User: What is the target, and where does the binder sit?

Model: It is a DUF3006 domain-containing protein from Paenibacillus. The binder, a nanobody, is modelled against several strands and their neighbouring loops. All structures and binding effects here come from computation, not measurement.

User: The target sequence is: MKSKQAAQEQENYVMLEKNYVLRLKRLPDGVEGDVIMLDAKKPGQATHLFDAPKQSSVDELSAWARQALEAFREG

The starting nanobody is: QLQLVESGGGLVQAGGSLRLSCTASGSTLEMGWFRQGPGKEREFVAYIVVPNGETYYADSVKGRFTISRDNAKNTLYLQMNSLKSEDTAVYYCAALPASGYENEYVWGKGTRVTVSS

Predicted structure:
């Protein structure tokens, strides 16, 4: 049985890949967020990479964020 | 707002063991333990990346301390074995909230560990 904590974690973020997280801010007419990197060598600070612009759904925002992350790193 | 409640501190003899607990009131992306000894700066002890379970330790505690988390109880543990006098400190639970745009840890009040010889 999933805990209440685990269910809330799924509502609040999407793991884009290891250590890269899209944090969600749900809006009345969509969802926006930011992409952060969790740095194992710098505990206690998340590194903000970029904002994720509003999309109509979490799936669309996640797809946008994955594409943006790839471009950000190849850059 | 995320709240962290530590417990389990106390007085223990060198060579002994102690287990600290920290319960979080909400979703977290990281949870960890830091400590501040007398006259010293706060230092990193151990932490866990919540979504994937990866753990990391300061060199001074590797092999003696084990960090773990019970996801069902949203509770972080620190098992401290082979305790030394230099482990005497106030131990703080810290966590990165999963909700909101906060980029810094939220901190507990701390629990005191005293290791006597």
């Amino acid at each position: 049985m999933k805990s209440k904590q685990a269910a809330q974690e799924q509502e609040n973020y999407v793991m884009l890949e290891k250590n890269y997280v899209l944090r969600l801010k749900r809006l009345p007419d969509g969802v926006e967020g930011d992409v952060i990197m969790l740095d194992a060598k710098k505990p206690g600070q998340a590194t903000h990479l970029f904002d994720a612009p509003k999309q109509s759904s979490v799936d669309e925002l996640s797809a946008w964020a994955r594409q943006a992350l790839e471009a950000f790193r190849e850059g | 707002q995320l709240q962290l409640v530590e417990s389990g501190g106390g007085l223990v003899q060198a060579g002994g063991s102690l287990r600290l607990s920290c319960t979080a009131s909400g979703s977290t992306l990281e949870m960890g333990w830091f400590r501040q000894g007398p006259g010293k700066e706060r230092e990193f002890v151990a932490y866990i990346v919540v979504p994937n379970g990866e753990t990391y330790y300061a060199d001074s505690v590797k092999g003696r301390f084990t960090i773990s988390r019970d996801n069902a109880k949203n509770t972080l543990y620190l098992q401290m074995n082979s305790l030394k006098s230099e482990d005497t400190a106030v131990y703080y639970c810290a966590a990165l909230p999963a909700s909101g745009y906060e980029n810094e840890y939220v901190w507990g009040k701390g629990t005191r560990v005293t290791v006597s010889s």

What touches what?

Model: Numbering runs sequentially along each chain, without an antibody scheme. Binder Leu29, Pro51 and Ala98 gather around target Tyr13, on a strand. Binder Phe44, Tyr47 and Tyr56 cover the target loop carrying Ala40 and Pro43.

User: The binder gets aspartate in place of Ser27, asparagine in place of Leu29 and threonine in place of Asn52. Stronger or weaker binding?

Model: Far weaker, by prediction. Leu29 packs against target Tyr13, Val21 and Arg23, and polar asparagine may suit that surface poorly. The variant has no reliable pose, however, and no replacement is isolated.

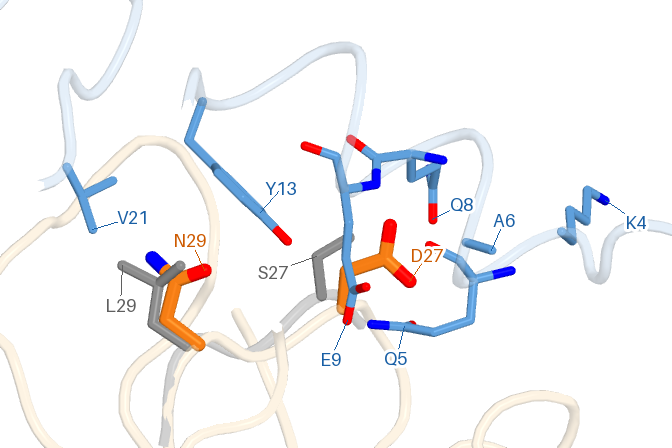
Asparagine in place of Leu29 and aspartate in place of Ser27, overlaid on the earlier pose near target Gln8, Tyr13 and Val21, with old side chains gray, new ones orange and target residues blue. The close-ups each come from a single predicted structure, whose polar contacts are dashed; the discussion ignores those that don't recur across predictions.

User: True or false: with lysine in place of Tyr101, binding about equals the running best's?

Model: True, as modelled. Tyrosine lies against target Lys25, Gly33 and Asp34. Lysine keeps Gly33 and forms a salt bridge with target Glu32, perhaps offsetting the lost packing.

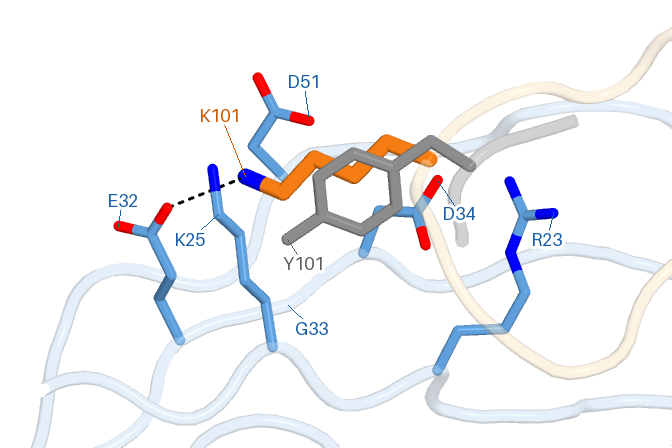
Lysine in place of Tyr101, near target Glu32 and Gly33.

User: What are asparagine in place of Gly26, serine in place of Tyr47 and histidine in place of Ala98 likely to do?

Model: Diminish predicted binding. The pose is uncertain, but serine may be too small to cover target Ala40 and Pro43 as tyrosine does, and histidine may crowd target Tyr13.

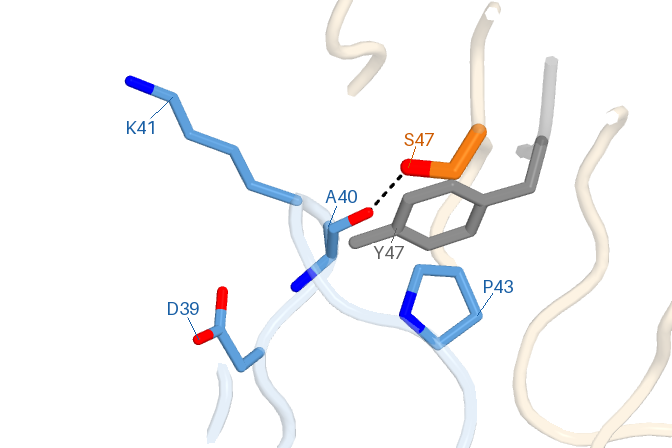
Serine in place of Tyr47, with target Ala40 and Pro43.

User: Stronger or weaker with glutamine in place of Leu29, isoleucine in place of Val49 and histidine in place of Tyr101?

Model: Much weaker in the prediction, with no dependable pose. A polar residue again displaces Leu29, suggesting its hydrophobic packing matters, though the other replacements could contribute.

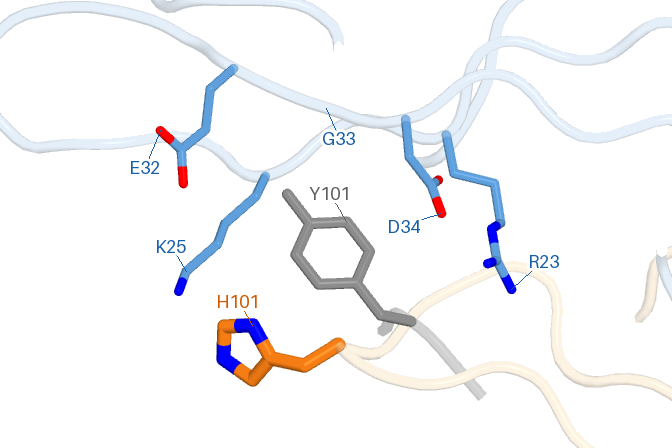
Histidine in place of Tyr101, overlaid on the earlier pose near target Lys25 and Asp34.

User: Phenylalanine in place of Tyr47 leaves binding about equal. True or false?

Model: True, computationally. Removing the hydroxyl loses hydrogen bonds to the backbone of target Asp39 and Ala40. The ring still covers target Ala40 and Pro43, and binder Phe34 joins in against Pro43, so those bonds seem dispensable.

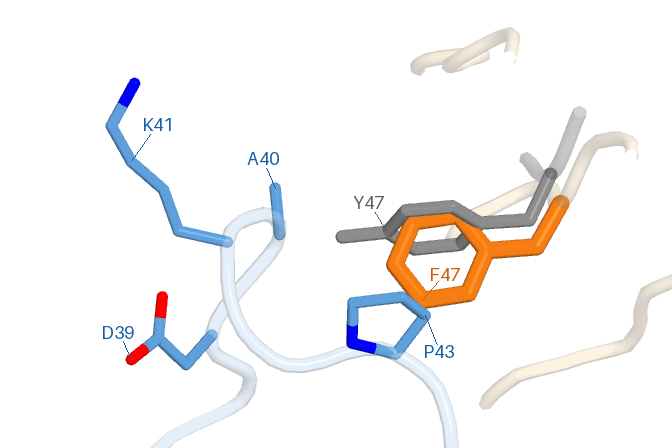
Phenylalanine in place of Tyr47, near target Asp39, Ala40 and Pro43.

User: What should phenylalanine in place of Glu30, glycine in place of Pro51 and arginine in place of Glu104 do?

Model: They are expected to reduce binding. Glycine lacks the ring that proline sets against target Tyr13 and Met15, and phenylalanine might fit poorly beside target Leu38. Without a trustworthy pose, both remain guesses.

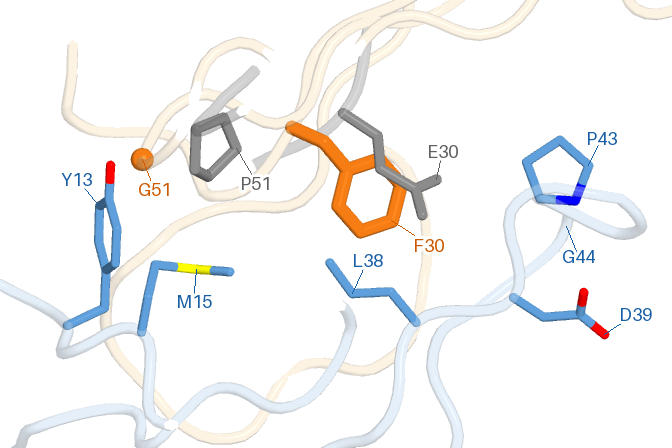
Glycine in place of Pro51 and phenylalanine in place of Glu30, with target Tyr13, Met15 and Leu38.

User: Glutamine in place of Gly100: stronger or weaker?

Model: Neither; predicted binding is about equal. Glycine only grazes target Arg23, whereas glutamine reaches target Lys25, Gly33 and Asp34. Binder Tyr101 gives up Lys25 and Gly33, so the loop may simply be redistributing contacts.

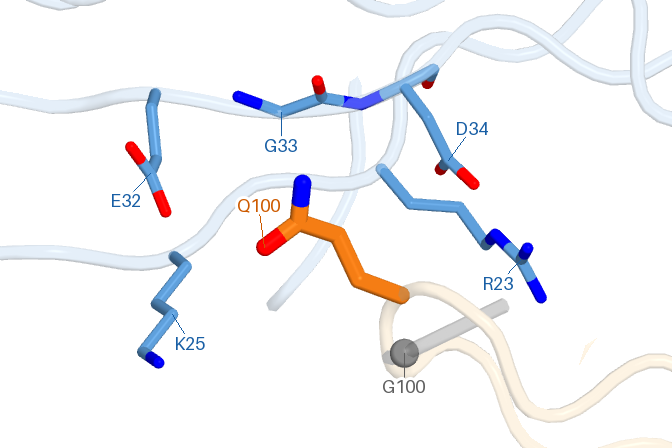
Glutamine in place of Gly100 near target Lys25 and Gly33, with the old binder overlaid on the new pose.

User: Tyrosine in place of Thr28, glutamine in place of Leu96 and glutamine in place of Glu102 leave binding similar. True?

Model: True, as predicted. Position 28 still makes no lasting contact. Binder Gln96 keeps target Ala46 and adds Ile36. Position 102 bonds to target Arg23 through its own backbone, which may explain its tolerance here.

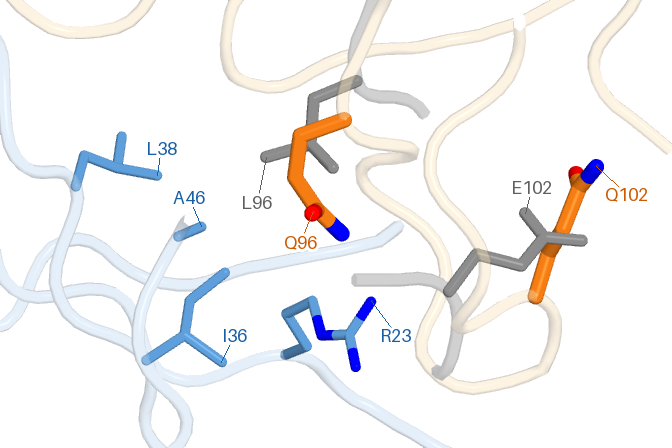
Glutamine in place of both Leu96 and Glu102, near target Arg23, Ile36 and Ala46.

User: What's the likely effect of methionine in place of Tyr47, aspartate in place of Glu54 and tyrosine in place of Asn103?

Model: Little change is predicted. Methionine retains target Pro43 but not Ala40, aspartate preserves the salt bridge to target Lys18, and tyrosine trades a hydrogen bond with target Arg23 for packing against His48.

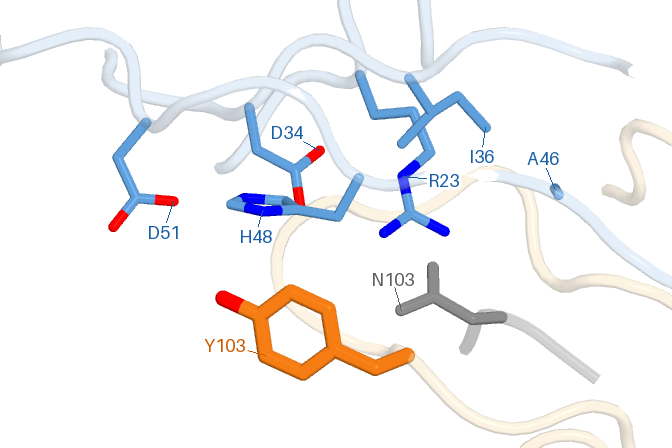
Tyrosine in place of Asn103, near target Arg23 and His48.

User: Stronger or weaker with threonine in place of Val49, glycine in place of Asn52 and aspartate in place of Glu102?

Model: Weaker, as computed, and the pose is unresolved. The first two originals only brush the target and Glu102 bonds through its backbone, so the contacts don't explain this.

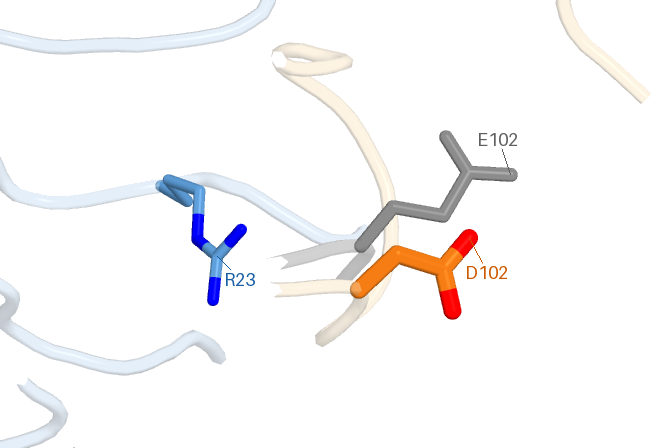
Aspartate in place of Glu102, with target Arg23.

User: Claim: serine in place of Gly100 matches the running best. True or false?

Model: False; it is predicted to bind better. Serine rests against target Arg23 and hydrogen-bonds to the backbone there and at Leu24. Binder Ser99 and Tyr101 gain hydrogen bonds too, suggesting a better-seated loop. This variant replaces the start as the running best.

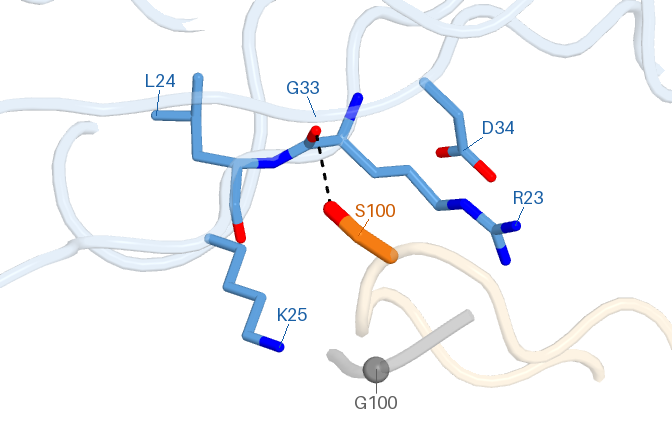
Serine in place of Gly100, near target Arg23 and Leu24.

User: What are tyrosine in place of Ser27, phenylalanine in place of Tyr56 and valine in place of Tyr101 likely to do?

Model: Sharply diminish predicted binding. Ser27's hydrogen bond to target Asn12 and Tyr101's to target Glu32 may be lost, but no credible pose shows the cause.

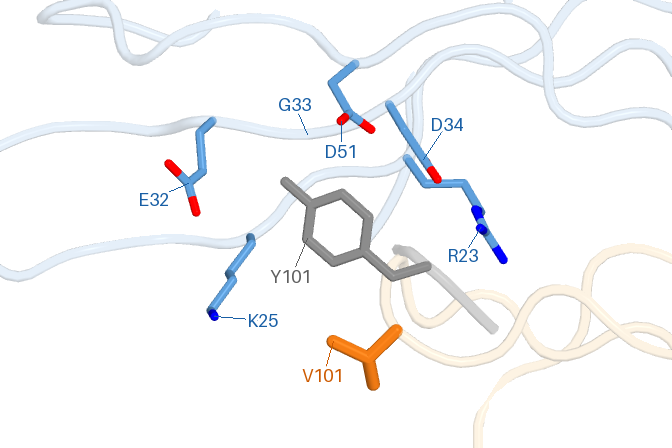
Valine in place of Tyr101, with target Glu32 and Asp34.

User: Aspartate in place of Glu54, alone: stronger or weaker?

Model: Neither, in the model. The shorter acid still pairs with target Lys18, so charge seems more relevant than length.

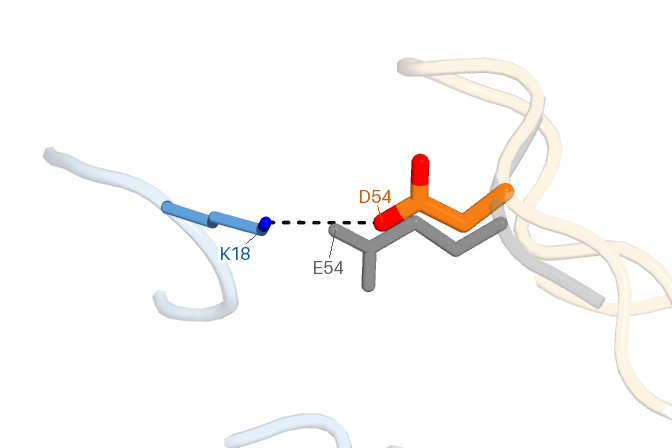
Aspartate in place of Glu54, beside target Lys18.

User: Tryptophan in place of Tyr47, tyrosine in place of Ser100 and lysine in place of Tyr105 leave binding about equal. True?

Model: False; modelled binding improves, making this the running best. Tryptophan's broad ring covers target Pro43 and Gly44, and lysine keeps the packing against Gly44. Binder Tyr100 spreads over target Leu24, Lys25, Gly33 and Asp34 and hydrogen-bonds to Glu32, while binder Tyr101 shifts to target His48 and Asp51. Wider coverage may help, but no single replacement can be credited.

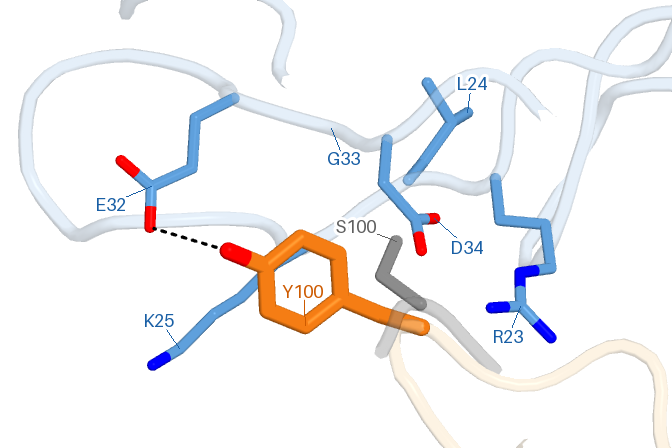
Tyrosine in place of Ser100, near target Leu24, Lys25 and Glu32.

User: What should glutamine in place of Leu96, leucine in place of Pro97 and threonine in place of Asn103 do?

Model: A large loss is predicted, with no settled pose. Replacements at 96 and 103 are tolerated in earlier combinations, so suspicion leans toward losing proline's rigidity. Threonine might also miss Asn103's hydrogen bond to target Arg23.

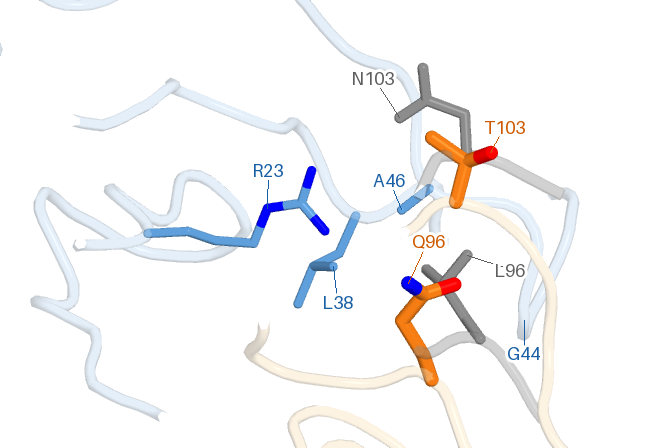
Glutamine in place of Leu96 and threonine in place of Asn103, with target Arg23 and Ala46.

User: Stronger or weaker with leucine in place of Ser27, tyrosine in place of Val49 and leucine in place of Tyr101?

Model: Far weaker, by computation. Binder Leu27 touches target Asn12 without serine's hydrogen bond, binder Leu101 lets go of target Asp34, His48 and Asp51, and binder Tyr100 loses its bond to target Glu32. The new tyrosine's packing against target Leu38 apparently cannot compensate.

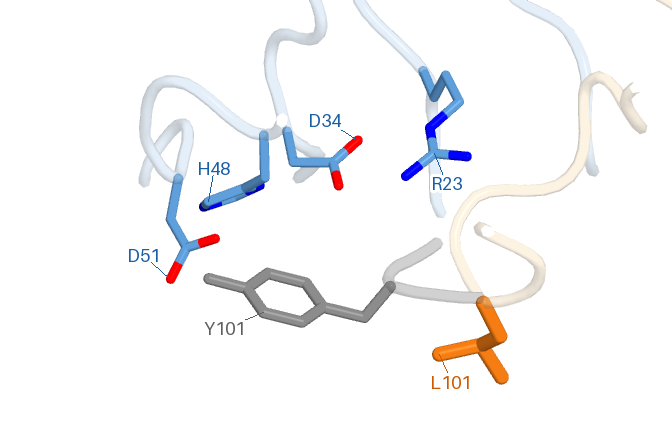
Leucine in place of Tyr101, with target Asp34, His48 and Asp51.

User: Aspartate in place of Glu54, glycine in place of Tyr100 and serine in place of Tyr101 match the running best. True or false?

Model: False; predicted binding is better, and all three are kept. Aspartate holds target Lys18. Glycine and serine surrender the tyrosines' contacts and merely skim target Arg23, but binder Asn103 gains packing and a backbone-to-backbone hydrogen bond with target Ala46, and binder Ser99 meets target Asn12. A slimmer loop may settle better, though the contacts explain this only partly.

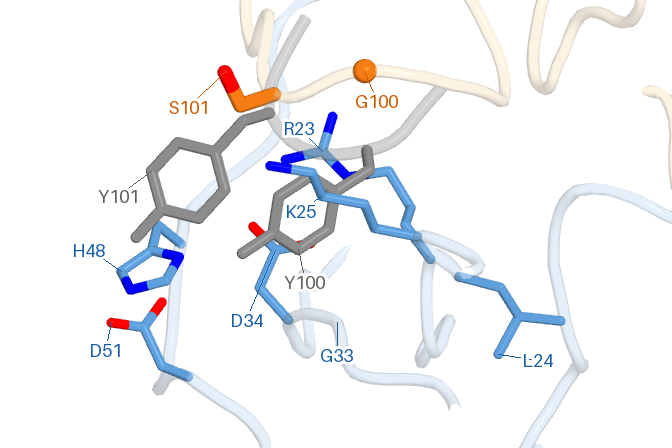
Glycine in place of Tyr100 and serine in place of Tyr101, with target Arg23, Asp34 and His48.

User: Which design is best overall?

Model: That last variant, predicted to bind far better than the start. It carries Trp47, Asp54, Ser101 and Lys105, with position 100 back to glycine: QLQLVESGGGLVQAGGSLRLSCTASGSTLEMGWFRQGPGKEREFVAWIVVPNGDTYYADSVKGRFTISRDNAKNTLYLQMNSLKSEDTAVYYCAALPASGSENEKVWGKGTRVTVSS

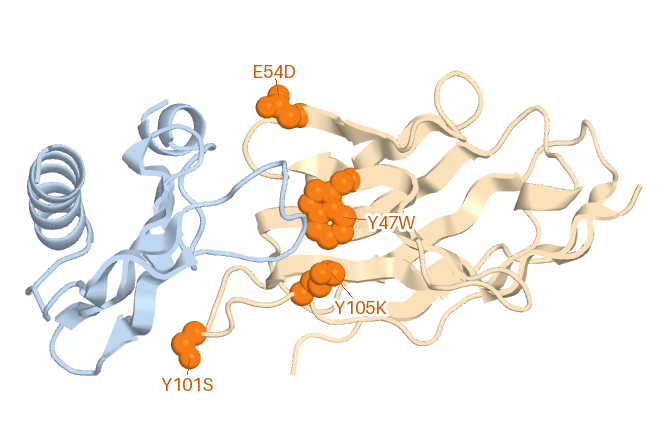
The final complex, with the target pale blue, the binder pale orange and side chains differing from the start as orange spheres.

User: So what does this target want from a binder?

Model: The predictions favor nonpolar side chains at binder positions 29, 51 and 98 around target Tyr13, and bulky ones at 44, 47 and 56 over target Ala40 and Pro43. Either acid at 54 suits target Lys18, and serine at 27 offers target Asn12 a hydrogen bond. Binder positions 102, 103 and 105 bond to target Arg23 and the Pro43 to Ala46 loop, largely through backbone atoms.

Binder positions 100 and 101 are best judged together: large rings work there, yet the favored design has small residues. The predictions caution against polar residues at 29, bulky ones at 27, a small one at 47, valine or leucine at 101, and removing Pro51 or Pro97, though each warning rests on variants with several replacements.